The surface this nanobody covered on its target, a FeoA-like domain protein from Eubacteriales, was a leucine-rich stretch of β-strands, bordered by helices and a loop that both carried positively charged side chains. Every structure and outcome described here was computed, and none was confirmed by experiment.

Target sequence: MVLPLSHIPPASDARIIWIASEPARREKLARQGFIPDEAVHCVCRSLRRRLFLFRVRGRLILLPRKLAGEIFAEIQR

Starting nanobody: EVQLLESGGGLVQPGGSLRLSCAASGFTIRSSIMSWVRQAPGKGPEWVSGIDAGDSNTYYADSVKGRFTISRDNSKNTLYLQMNSLRAEDTAVYYCARFVRIGEWYVLEYRGQGTLVTVSS

Modelled complex:
């Protein structure tokens, strides 16, 4: 099942499928590792439901809800 | 210049308690999203706890939930981690960290040397 990263449960692993962000934002996200086929781990679903913590390529990235809602991933077990 | 100085680590028996401190300078803790991160020997960094800017909303990794409490004292510009019911697997160097805004999102930044917590019987 493919979900926006904003809907991936905490402590879950996922594989990025598609990024809906505008081209300039998509390029910046790609530099952080948010690209198709990349693994991402949802560490914490939301800090006040405004911010979402992910681990990508060993780095901790805190995304606002809007951006996390633009990145689509498939939950892995 | 931004600086984070961790202290309060030490040797403690399983079931014991410690309180870690992180004195910050060069920025205001109240206005920052702060976290504790730990690194056990031979392992990568593990996020432990976080606290939002402005208010007191706090968040914890499942592995420490119910045992650790993050807090801050804005008048002293200091972040704390109260660690109770310590276990051997909590042994690590603990780092105070802040999330730095990079355009539209935040990236975690470490600046201090960390403070060693050893939990051993």

Residues are numbered sequentially along each chain, without an antibody numbering scheme. At the start, the binder's I33, W47 and F99 rested on the target's strands, while Y106 and L108 in CDR3 made backbone hydrogen bonds to target L62 and L60. Binder E104 and W105 faced the helices, and CDR2 lay along the loop around target R48. Each variant was compared with its parent, the best design up to that point.

The first variant combined Y59W in CDR2 with Y106F in CDR3, and my read of the prediction was a gain in affinity. The larger ring at 59 touched target C44 in place of S46 and L47. F106, lacking the hydroxyl, lost target L51 but kept its packing and backbone hydrogen bond with L62, and framework P45 gained a backbone hydrogen bond to target R55. Neither substitution could be credited alone, and both were carried forward.

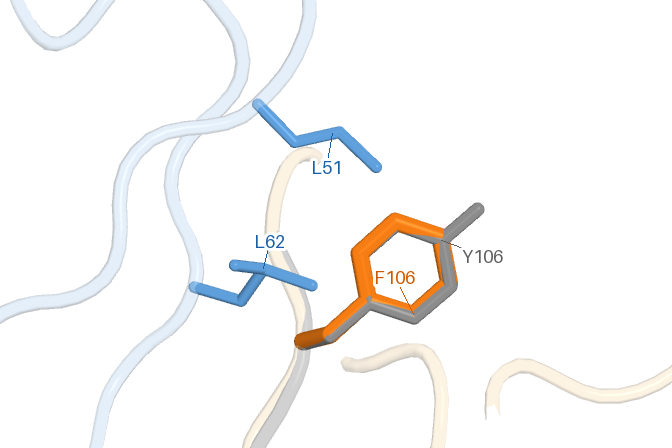
Y106F is shown beside target L51 and L62, with the old side chain gray, the new one orange and target residues blue. Here and below, any dashes link polar atoms that lie close in one sampled model; only those that persist from model to model count as bonds in the text.

Once I33L in CDR1 and E104R in CDR3 were introduced, the predicted interaction weakened sharply. In the parent, I33 lay against target L62, and E104 touched target L67 and formed a salt bridge with R25. The variant could not be placed reliably, so repulsion between the two arginines was only a plausible explanation. The parent stayed.

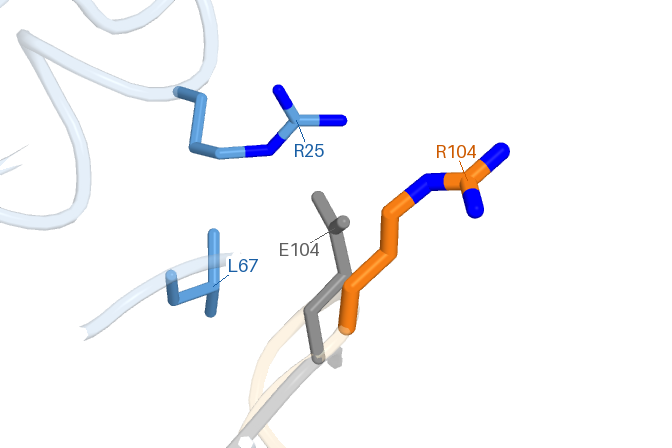
E104R is shown with target R25 and L67.

The N57D mutant was expected to bind more avidly than its parent. In CDR2, asparagine had only grazed target R48, whereas aspartate packed against it and hydrogen-bonded to target S46 and the backbone of L47 and R48. A carboxylate probably suited these donors in a basic loop. Binder W59 also gained contact with target R45 and L62, and this variant became the parent.

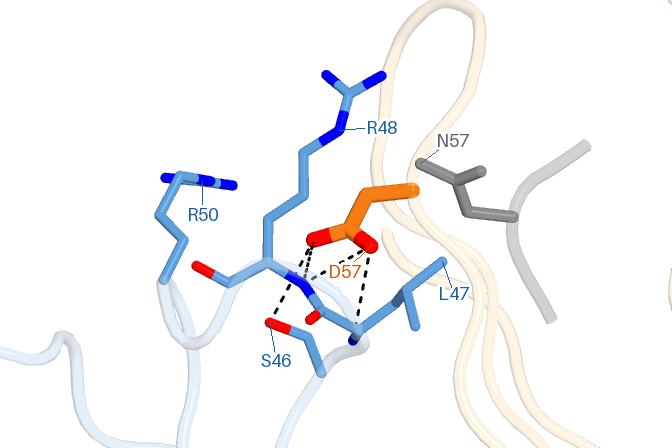
N57D is shown with target S46, L47, R48 and R50.

For F106L, the prediction read as a loss in affinity. Leucine preserved both the backbone hydrogen bond and the packing with target L62, although binder W59 lost its contact with that residue. An aromatic ring may have filled this space better, but the contacts at 106 did not themselves explain the loss. F106 was retained.

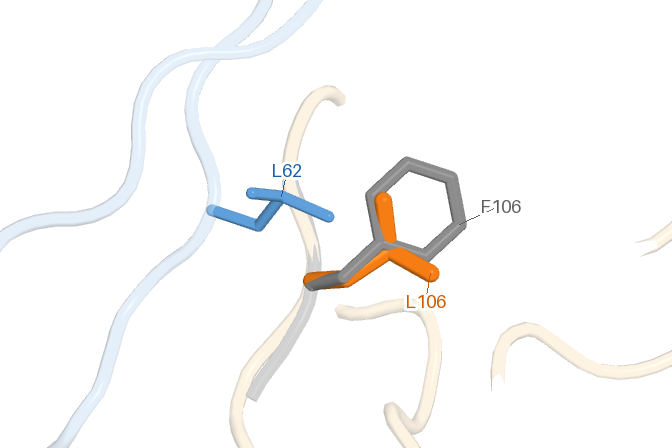
F106L is shown with target L62.

With S56G and E104L in place, modelled binding weakened greatly. Position 56 in CDR2 made no lasting target contact as either residue. Leucine at 104 lay against target R25 and L67 but could not form glutamate's salt bridge. That missing charge pair was the likelier cause, although glycine might also have loosened CDR2. Neither substitution was kept.

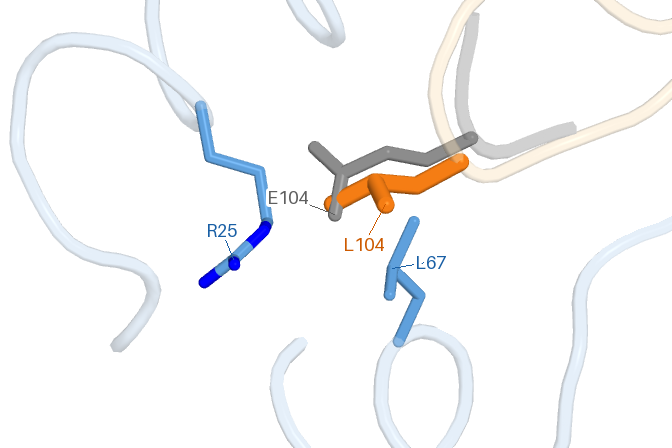
E104L is shown with target R25 and L67.

The S56G and W105E mutant was predicted to bind far less avidly than the parent. Position 56 again stayed clear of the target. Tryptophan at 105 had spanned target K28, L29, Q32, I61, L63 and L67, while glutamate reached only Q32, I61 and L63. Placing a charge in this largely hydrophobic patch was probably costly, and a new salt bridge from binder D55 to target R50 did not rescue the variant.

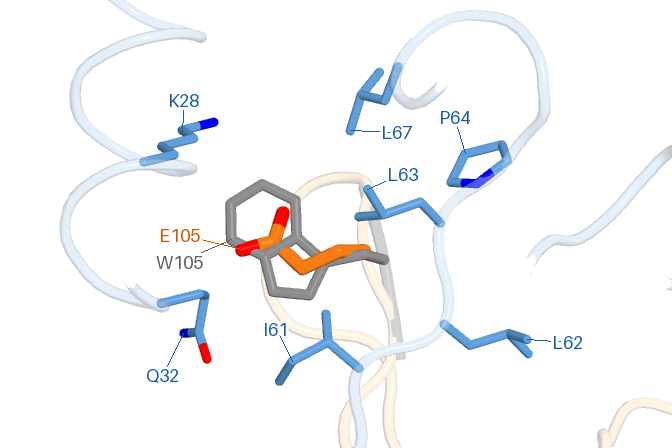
W105E is shown with target residues including K28, Q32, I61, L63 and L67.

My read on I33L with L108F was a large loss in predicted affinity. L33 only brushed target L51 and L62, where isoleucine had packed against L62. F108 scarcely reached target L60 and lost the backbone hydrogen bond to it. In CDR2, D52 lost its salt bridge to target R50, and D57 its hydrogen bond to target L47. Both substitutions preserved hydrophobicity, which suggested that shape mattered here. The parent stood.

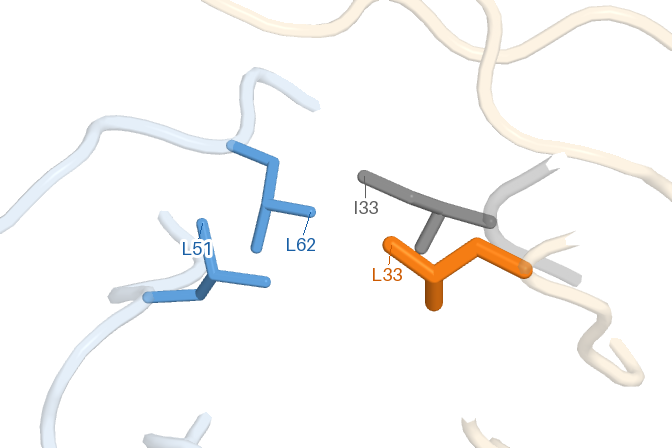
I33L is shown with target L51 and L62.

Once D57Y and W105M were introduced, the predicted interaction strengthened greatly. Tyrosine gave up aspartate's hydrogen bonds and packed against target L47 and R48. Methionine kept most of tryptophan's partners, exchanging target L67 for F34, perhaps because a flexible chain could settle further into the patch. Binder D52 and W59 gained target L47 and E104 gained L67, while W59 left target R45, S46 and L62. The pair entered the parent together, their separate contributions unknown.

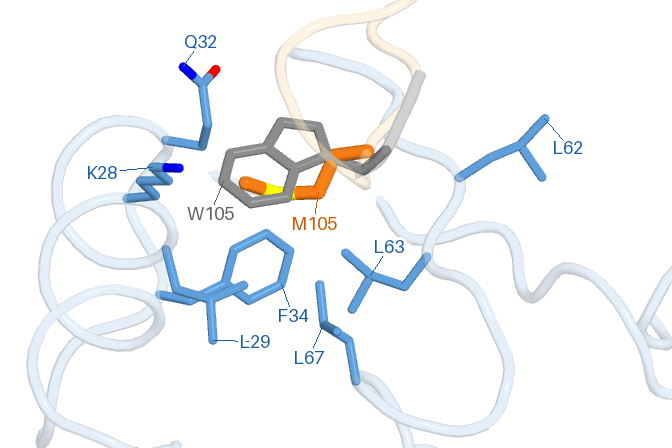
W105M is shown with target residues including K28, L29, Q32, F34 and L63.

The Y57W and E104I mutant was expected to bind far less avidly than this new parent. It replaced the tyrosine lying on target L47 and R48 and removed the charge that paired with target R25. No dependable bound structure emerged, so the new side chains could not be assessed, although the result matched earlier variants lacking E104. It was set aside.

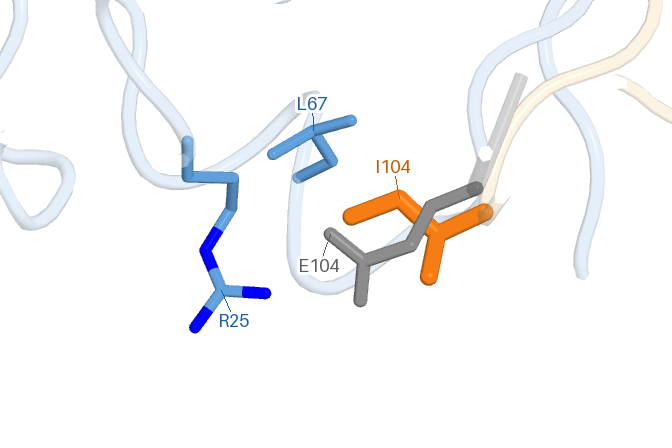
E104I is shown with target R25 and L67.

For D55Q with E104F, the computed result was a large drop in affinity. Glutamine in CDR2 lost the salt bridge to target R48 and found no stable partner. Phenylalanine touched target R25, K28 and L67, but that packing apparently could not make up for the missing charge pairs. Binder D52 also lost target L47 and R50, and Y57 lost L47. The parent was unchanged.

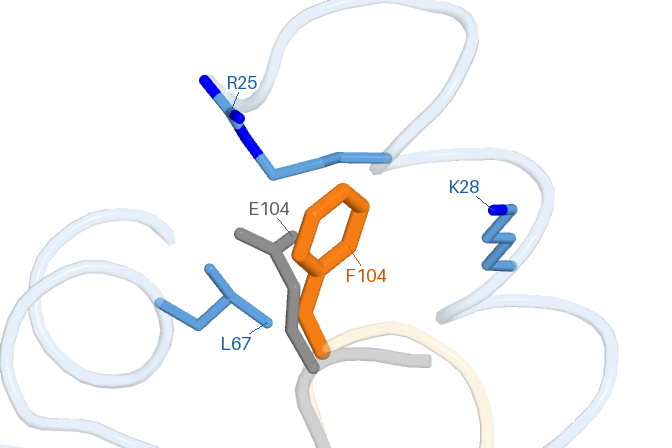
E104F is shown with target R25, K28 and L67.

When E104K and L108F were introduced, predicted binding became much weaker. The complex was too uncertain for its contacts to be read. Lysine would have put a positive charge where glutamate had paired with target R25, and phenylalanine may again have disturbed the backbone hydrogen bond to target L60. Both were discarded.

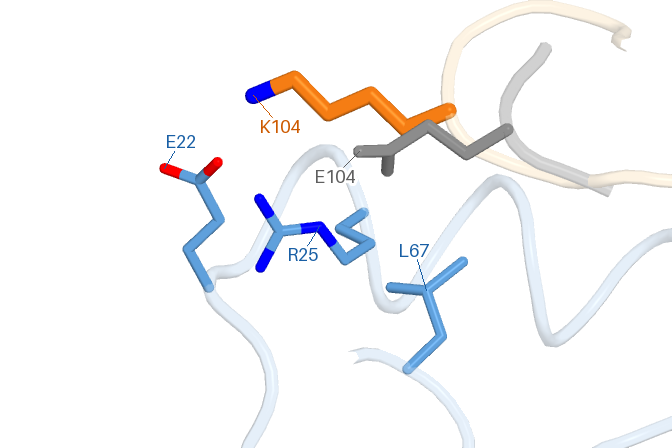
E104K is shown with target E22, R25 and L67.

The D52W and E104W mutant was modelled as binding far less avidly. At 52, tryptophan traded packing on target L47 and the salt bridge to R50 for contact with L51. At 104, it merely skimmed target R25, P64 and L67. Binder Y57 and W59 both lost target L47, and P45 lost its hydrogen bond to target R55, suggesting that added bulk and missing charges had unsettled the wider interface. The parent remained.

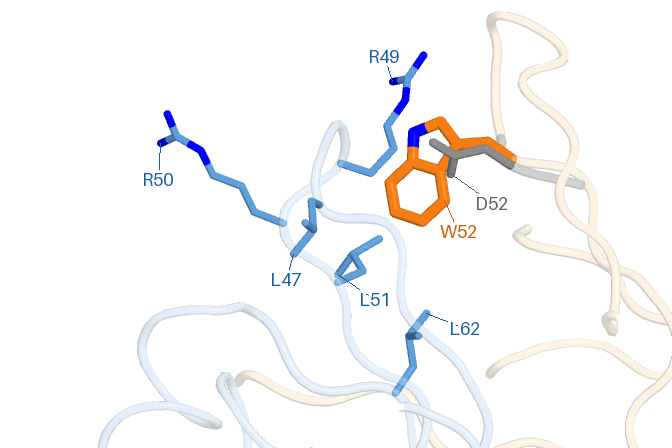
D52W is shown with target L47, R49, R50, L51 and L62.

I read the prediction for Y57V with I102Y as a loss in affinity. Valine still touched target L47 and R48. In CDR3, I102 had hardly met target Q32, whereas tyrosine packed against K28, R31 and Q32. Its neighbours also gained helix contacts, but binder D55 lost its salt bridge to target R48, D52 lost target L47 and E104 lost target L67. A looser hold on the loop may have outweighed the added packing, and neither substitution was kept.

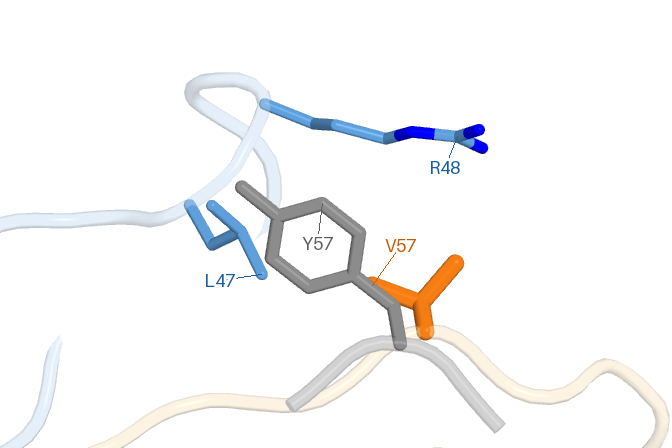
Y57V is shown with target L47 and R48.

Once D55E and Y57W were made, the modelled interaction weakened markedly. Glutamate kept the negative charge yet lost the salt bridge to target R48, and tryptophan touched R48 but no longer L47. Binder D52 lost target L47 and R50, and F106 lost target L51. One or both larger side chains probably fitted poorly against the loop, and the parent stayed.

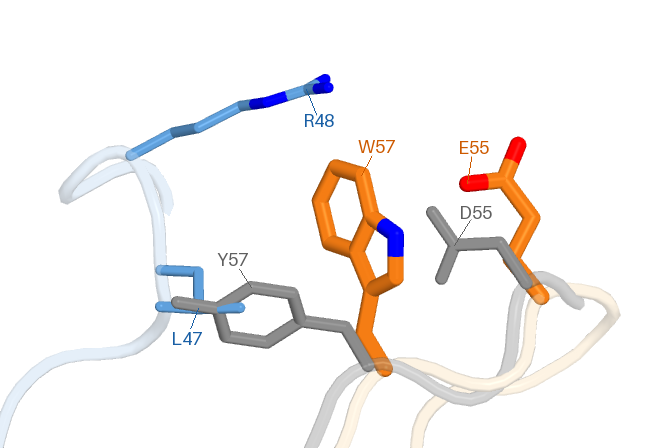
Y57W and D55E are shown with target L47 and R48.

The W59Y and M105F mutant was predicted to bind much less avidly than the parent. Tyrosine at 59 touched target S46 in place of L47. Phenylalanine at 105 reached target L67 in place of F34, as tryptophan once had. Binder D52 and Y57 also lost target L47, and D52 its salt bridge to R50, so the damage could have arisen at the loop, the helices or both. The variant was dropped.

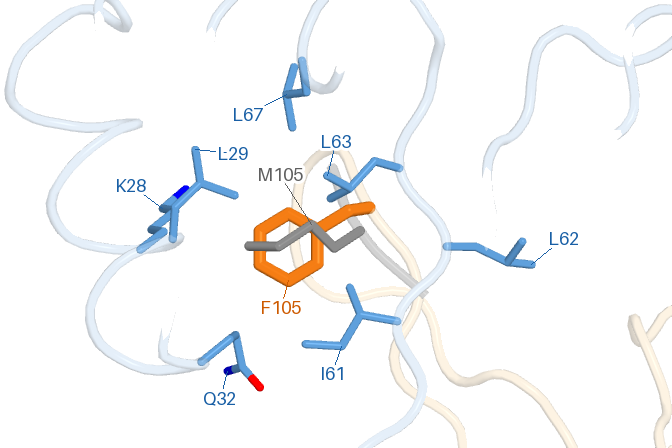
M105F is shown with target residues including K28, L29, Q32, I61, L63 and L67.

My read on V107Y in CDR3 was a large predicted loss in affinity. Tyrosine kept valine's contact with target I61 and added Q32, but neighbouring binder L108 lost its backbone hydrogen bond to target L60. Small, β-branched valine favors an extended backbone, and the bulky ring probably pulled this segment away from the target strand. V107 was retained.

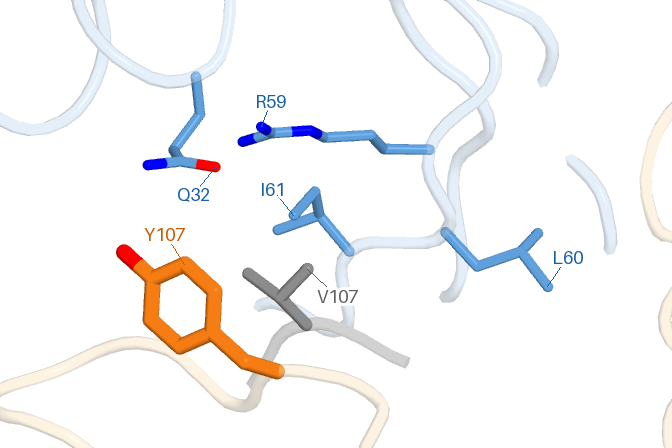
V107Y is shown with target Q32, R59, L60 and I61.

With Y57E and F106Y introduced, the predicted interaction weakened. Glutamate packed against target S46, L47 and R48 and hydrogen-bonded to the backbone of the latter two, but binder D52 and W59 lost target L47. Y106 kept its contacts with target L62 and lost L51, although tyrosine had reached L51 in the starting design. Reduced packing around L47 was one possible cause, and neither substitution was adopted.

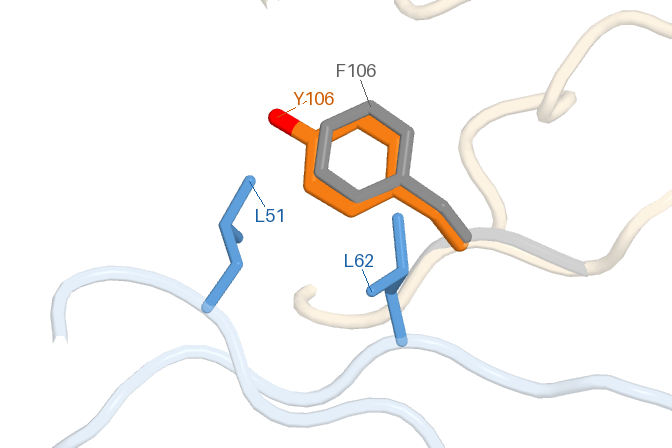
F106Y is shown with target L51 and L62.

The best design overall was the variant that introduced D57Y and W105M. It differed from the start by N57Y, Y59W, W105M and Y106F, and was predicted to bind far more strongly.

Final nanobody: EVQLLESGGGLVQPGGSLRLSCAASGFTIRSSIMSWVRQAPGKGPEWVSGIDAGDSYTWYADSVKGRFTISRDNSKNTLYLQMNSLRAEDTAVYYCARFVRIGEMFVLEYRGQGTLVTVSS

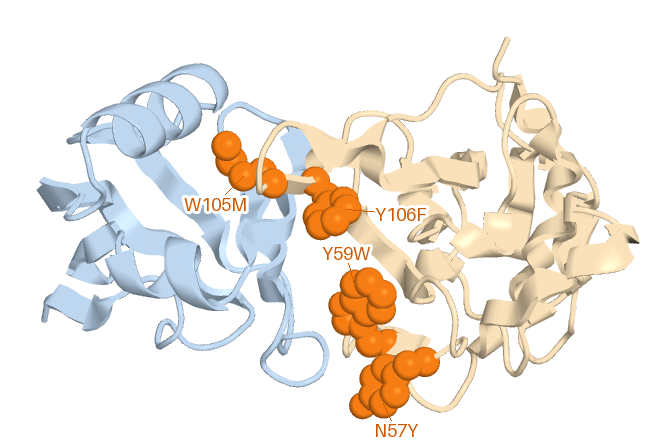
The final complex is shown with the target pale blue, the binder pale orange and side chains that differ from the start as orange spheres.

Taken together, the predictions favored a binder whose CDR3 paired with the target strand through backbone hydrogen bonds from F106 to L62 and from L108 to L60, with compact V107 between them. Binder I33, W47 and F99 supplied hydrophobic packing alongside, although the last two were never varied. At the helices, the preferred combination was glutamate at 104, paired with target R25, and flexible, hydrophobic methionine at 105. At the loop, it was aspartates at 52 and 55 facing target R50 and R48, with aromatic Y57 and W59 against target L47.

The predictions disfavored leucine at 106 and, strongly, tyrosine at 107. The other warnings came from paired substitutions and were less certain individually: avoid replacing E104, putting a charge at 105, enlarging 52, 55 or 108, or using leucine at 33 or tryptophan at 57. Extra packing generally did not pay when it came at the cost of a salt bridge or the backbone pairing with the strand.